User: The target is a bacterial Big-1 domain-containing protein: MVTVQVRWKGSNQPVKGSRVALGFDGLDRGVTSPQYTDSNGEARFSGSGTGEVYVDGTTRYTGRLDGRIVVYIPGP

The starting nanobody, numbered sequentially: EVQLQESGGGLVQAGGSLRLSCAASGSVSFIPFMGWYRQAPGKQREVVAVISSGGRADYVDSVKGRFTISRDNAKNTVYLQMNSLKPEDTAVYYCNVIIFRDTASEEWGKGTLVTVSS

Structure prediction before any mutation:
């Protein structure tokens, strides 16, 4: 289980409606279907591993993909 | 629409080297993964090497230490340096990318033949 929370870097407020996906490393590499963040700025994915978090087509995190990950995007 | 242009295949003697290239062009916005796959006659297509947008590479065991995958993100190009080639490496090599626009999609090259003679 991976929970990604997206927040505005400026205001530190949750971002609703961001398009989030995970890229998992390995020979069986894959990219998840996109999930859009809810009113708490959260999107949820099954699975775990290592790789990257993409928010609106931009890599915002690289490392272990397990549990809760908070990422920031530029703006308000 | 994405186009994959492969080059570098050919005939080489065992122990030799080849460098494959594949450039992705067209409606390319973000490419999370690039890779090389191969299919020998009468066999299933198998993964050879993959590389993430961050440059982390993974290899099938049979090519570790002999093949090196790399990518140039500015050119949307993936490379496969193949050293110490063996006759068992003979196959059609396919470029593969995962492109992320609205959704993730997978695109394949047409393949380039690598023949390794003894």
């Amino acid at each position: 289980m991976v929970t990604v929370q997206v927040r505005w870097k400026g205001s530190n407020q949750p971002v609703k409606g961001s398009r989030v996906a995970l890229g998992f490393d390995g020979l069986d590499r894959g990219v998840t279907s996109p999930q859009y963040t809810d009113s708490n700025g959260e999107a949820r994915f099954s699975g775990s591993g290592t790789g990257e978090v993409y928010v609106d087509g931009t890599t915002r995190y690289t490392g272990r993909l397990d549990g809760r990950i908070v990422v920031y995007i530029p703006g308000p | 629409e994405v186009q994959l242009q492969e080059s570098g295949g050919g005939l080489v003697q065992a122990g030799g080297s080849l460098r494959l290239s594949c450039a992705a062009s067209g409606s390319v916005s973000f490419i999370p993964f690039m890779g090389w796959y191969r299919q020998a006659p009468g066999k299933q297509r198998e993964v050879v090497a993959v590389i993430s947008s961050g440059g982390r590479a993974d290899y099938v065991d049979s090519v570790k230490g002999r093949f090196t995958i790399s990518r140039d993100n500015a050119k949307n190009t993936v490379y496969l340096q193949m050293n110490s080639l063996k006759p068992e490496d003979t196959a059609v090599y396919y470029c593969n990318v995962i492109i992320f626009r609205d959704t993730a999609s997978e695109e394949w090259g047409k393949g380039t033949l690598v023949t390794v003679s003894s």

All structures and binding effects here are computed rather than measured.

The first step is S to Y at position 53 in CDR2, where serine hydrogen-bonds to target E52. Is this a gain-of-affinity substitution?

Model: No, predicted affinity falls sharply, and no reliable binding pose emerges. The ring may be too bulky here.

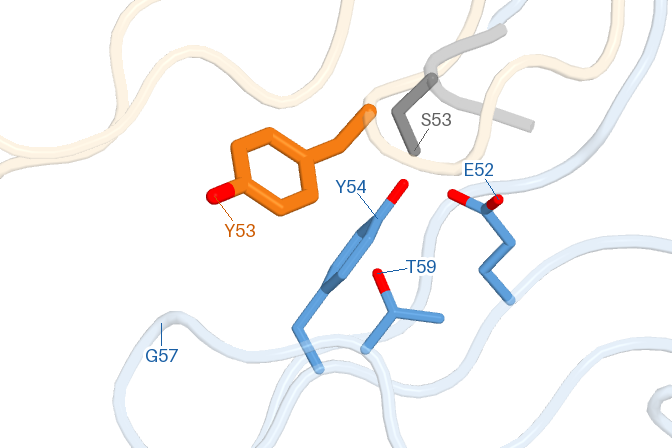
S to Y at position 53 near target E52 and T59, with the old side chain gray, the new orange and target residues blue. In every panel, a dashed line is a polar contact in that particular model; the description keeps to bonds found in a majority of the models.

User: Tag F to V at position 30 in CDR1 as better, worse or tie. Phenylalanine rests against target Y54 and G57.

Model: Much worse in prediction, with no dependable pose. Valine probably cannot cover the same surface.

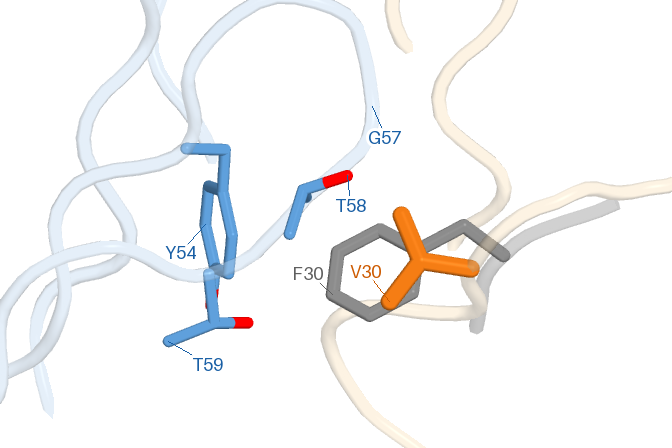
F to V at position 30, near target Y54 and G57.

User: Take S to D at position 53 with F to I at position 100 in CDR3. Serine bonds to target E52; phenylalanine contacts target R19, A21 and V31. Is binding tighter?

Model: Yes, it is predicted to be tighter, making this the parent sequence. D53 hydrogen-bonds to target T59, while I100 keeps V31. Either substitution could be responsible.

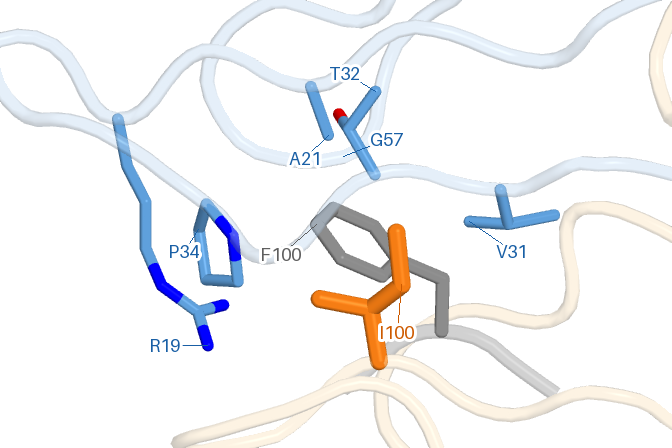
F to I at position 100, near target R19, A21 and V31.

User: Does G to A at position 54 gain affinity? This CDR2 backbone hydrogen-bonds to target E52.

Model: Yes, predicted affinity improves, and alanine is carried forward. The same bond persists, so contacts don't explain the gain; alanine may steady the loop.

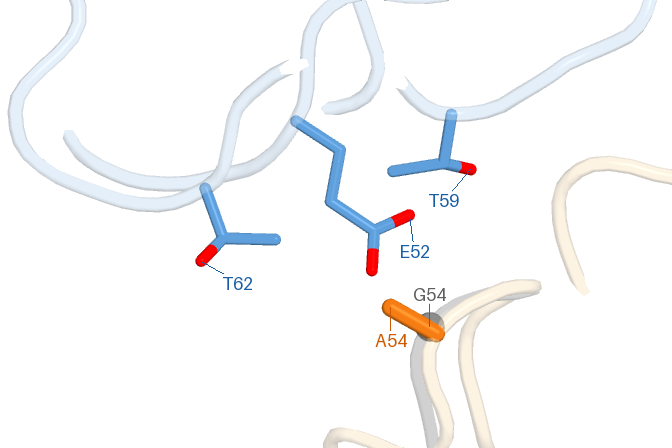
G to A at position 54, near target E52.

User: How would you tag D to S at position 58? This CDR2 aspartate touches target G26 and L27, hydrogen-bonding to the G26 backbone.

Model: A predicted tie, so aspartate stays. Serine touches both residues without the bond, which seems dispensable.

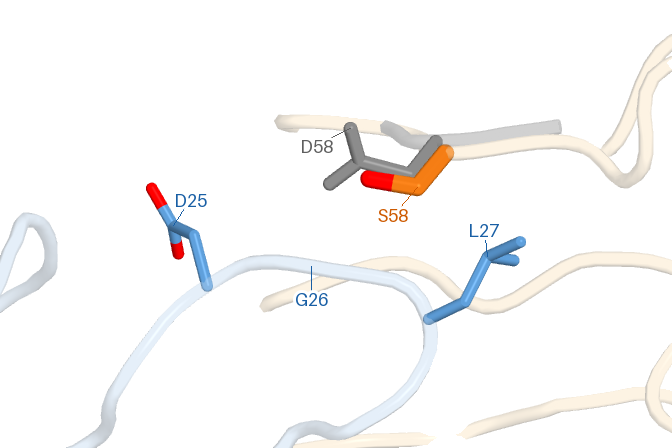
D to S at position 58, near target G26 and L27.

User: Do F to W at position 30 and V to I at position 50 tighten binding? Phenylalanine meets target Y54 and G57; the CDR2 valine meets target L27 and R29.

Model: No, modelled binding is far weaker. W30 additionally reaches target R19 and A21, while I50 loses R29. Either larger side chain might disturb the fit.

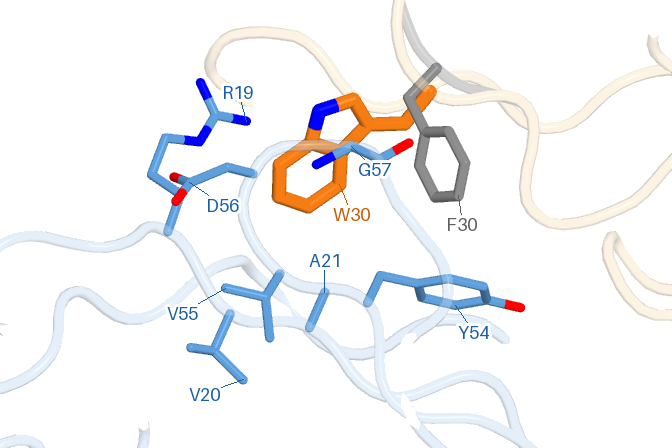
F to W at position 30, near target R19, A21, Y54 and G57.

User: Is there a gain from S to Y at position 52 with D to S at position 102? The CDR2 serine hydrogen-bonds to target E52; the CDR3 aspartate grazes target R19 and P34.

Model: No, predicted affinity drops steeply. Y52 trades E52 for target G23 and the F24 and G26 backbones, while S102 stays peripheral. Binder F33 loses target G23, suggesting crowding by tyrosine, though neither substitution is isolated.

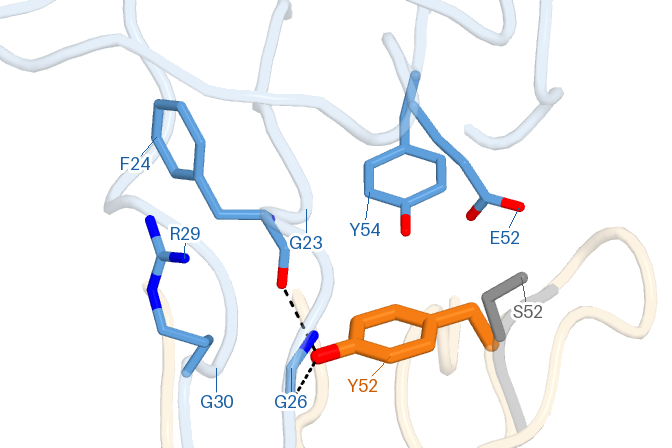
S to Y at position 52, near target G23, F24, G26 and E52.

User: Tag R to K at position 56 with D to Y at position 58. The CDR2 arginine salt-bridges target D25 and contacts E52 and T62; aspartate meets target G26 and L27.

Model: A computed tie, leaving the parent sequence unchanged. K56 makes only faint contact, but Y58 hydrogen-bonds to target D25, possibly compensating.

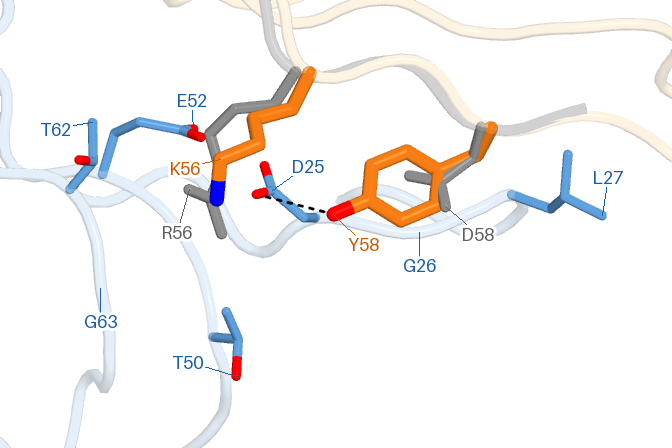
R to K at position 56 and D to Y at position 58, near target D25, G26 and L27.

User: Does I to L at position 100 tighten binding? Isoleucine now lies against target V31 and P34.

Model: Yes, binding is expected to tighten, and leucine joins the parent sequence. It keeps both contacts and adds target A21, so its shape probably suits this nonpolar patch better.

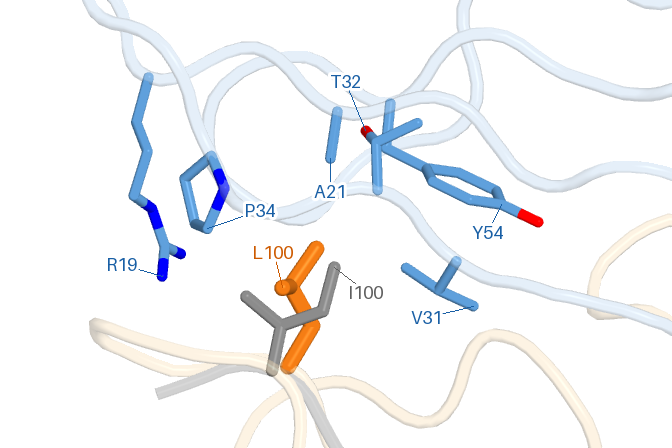
I to L at position 100, near target A21, V31 and P34.

User: Do V to T at position 50 and D to V at position 102 gain affinity? Valine contacts target R29; aspartate skims target R19, P34 and Y36.

Model: No, they reduce predicted affinity. T50 keeps R29 and V102 stays marginal, while binder A104 loses target V31. A hydroxyl may suit position 50 poorly, but the cause is unresolved.

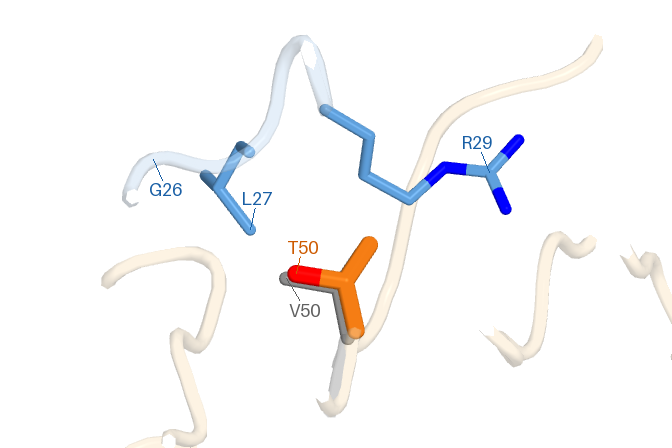
V to T at position 50, near target R29.

User: Tag F to W at position 30 with L to V at position 100. Phenylalanine covers target Y54 and G57; leucine covers target A21, V31 and P34.

Model: Far worse, by prediction. W30 adds A21, while V100 retains only P34. Valine's short reach may contribute, though tryptophan features in both this loss and an earlier one.

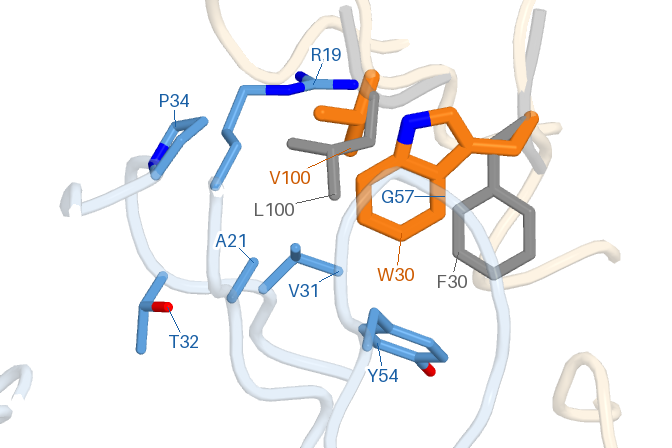
F to W at position 30 and L to V at position 100, near target A21, P34 and Y54.

User: Does F to N at position 30, beside target Y54 and G57, tighten binding?

Model: No, modelled binding is much weaker. Asparagine hydrogen-bonds to the G57 backbone but loses Y54, apparently a poor trade for aromatic packing.

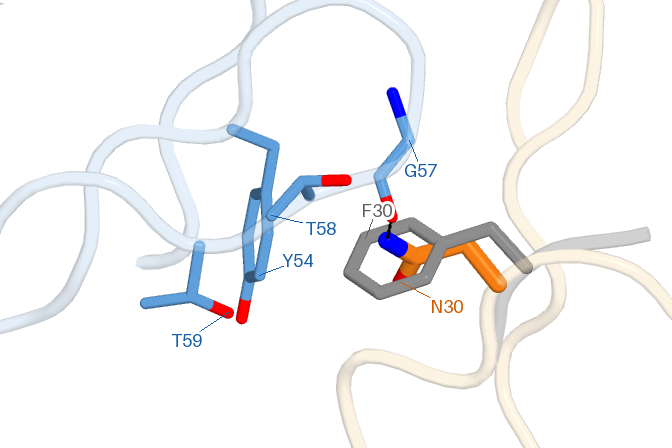
F to N at position 30, near target Y54 and G57.

User: Is there a gain from D to W at position 58 with D to Q at position 102? The former meets target G26 and L27; the latter brushes target R19, P34 and Y36.

Model: No, predicted affinity is about unchanged, and neither is kept. W58 loses the backbone bond but adds target D25; Q102 just grazes P34. Both positions seem tolerant.

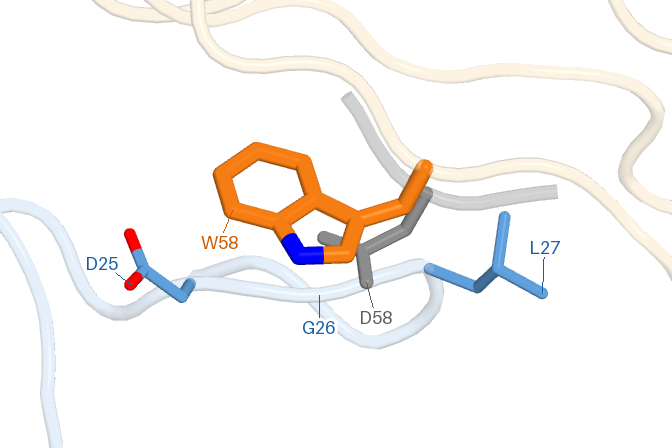
D to W at position 58, near target D25, G26 and L27.

User: Tag G to F at position 55 with E to K at position 106. The CDR2 glycine skims target E52; the CDR3 glutamate salt-bridges target R29.

Model: Much worse in prediction. Neither newcomer holds a contact, and binder Y37, N96 and I98 all lose R29. Lysine plausibly repels that arginine, although F55 may also hurt.

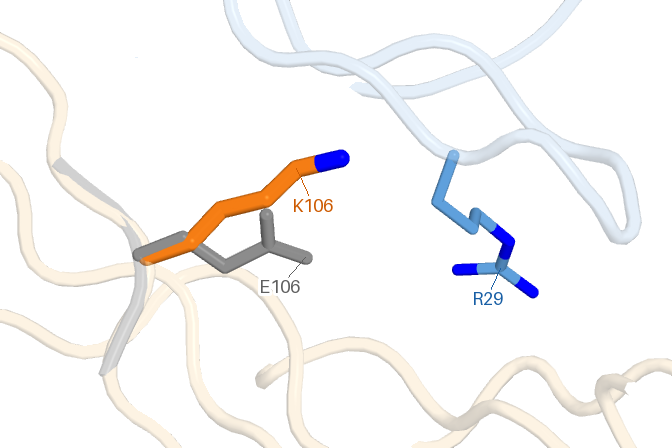
E to K at position 106, with target R29.

User: Do F to Y at position 30 and R to Y at position 56 tighten binding? Phenylalanine contacts target Y54 and G57; arginine salt-bridges target D25 and touches E52.

Model: No, computed binding weakens. Y30 keeps its contacts and hydrogen-bonds to target T59, but Y56 merely rests on D25. Binder A54 and D58 also lose hydrogen bonds. These losses may outweigh the new bond, though the substitutions cannot be separated.

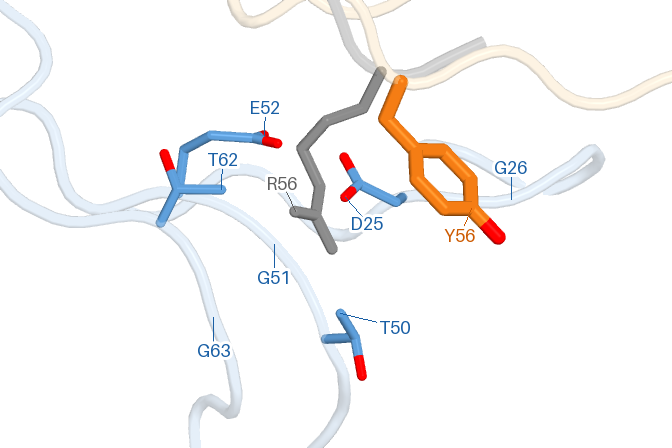
R to Y at position 56, near target D25 and E52.

User: Is L to D at position 100 a gain-of-affinity substitution? Leucine sits against target A21, V31 and P34.

Model: No, predicted affinity holds about level, so leucine stays. Aspartate salt-bridges target R19, and the backbone of binder D102 bonds to it too, probably offsetting the lost packing.

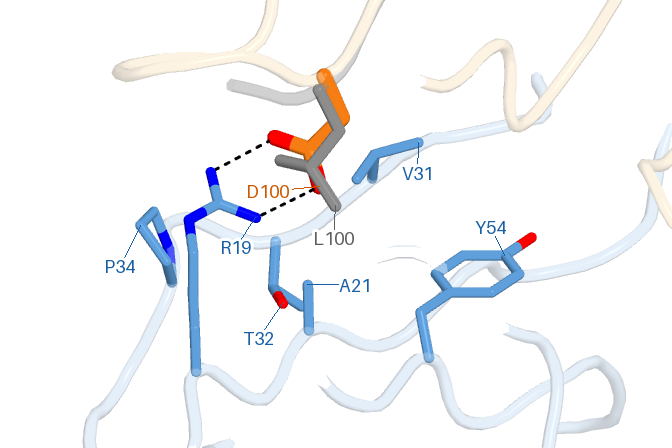
L to D at position 100, near target R19, A21 and V31.

User: Tag F to E at position 30, against target Y54 and G57.

Model: Far worse, as modelled. Glutamate touches both, but a flexible, charged chain probably replaces the ring poorly. Binder L100 also shifts from target V31 to Y54.

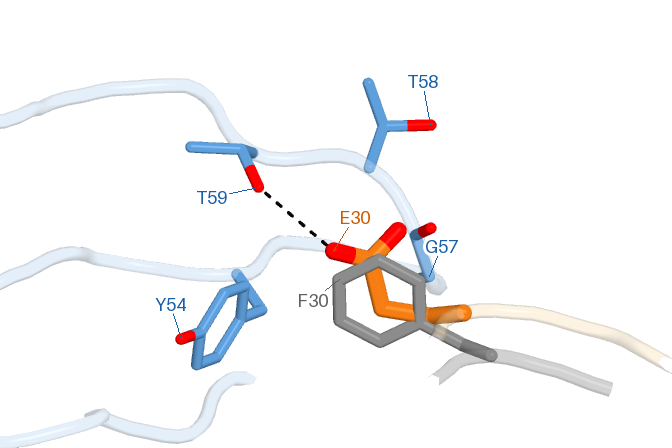
F to E at position 30, near target Y54 and G57.

User: Which design is best overall, and what does this target want?

Model: The best carries D53, A54 and L100, and is predicted to bind far better than the start: EVQLQESGGGLVQAGGSLRLSCAASGSVSFIPFMGWYRQAPGKQREVVAVISDAGRADYVDSVKGRFTISRDNAKNTVYLQMNSLKPEDTAVYYCNVIILRDTASEEWGKGTLVTVSS

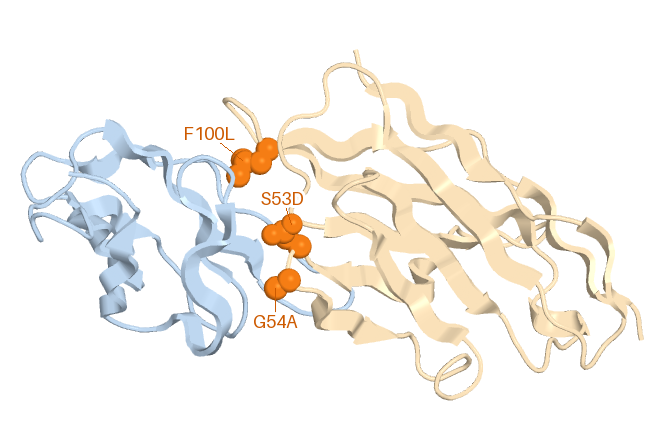
The final complex, with the target pale blue, the binder pale orange and side chains differing from the start as orange spheres.

The predictions favor phenylalanine at binder position 30, against target Y54 and G57; every variant replacing it fares worse. They favor keeping binder Y37, N96, I98 and acidic E106 around target R29, and nonpolar P32, F33, I98 and L100 around target V31. Position 100 does as well with aspartate paired to target R19.

In CDR2, they favor valine at 50, small polar S52 and D53 bonding to target E52 and T59, alanine at 54, and arginine at 56 facing target D25. Position 58 accepts varied side chains. Avoid tyrosine at 53 and, on less certain evidence from paired substitutions, bulk at 52 or positive charge at 106.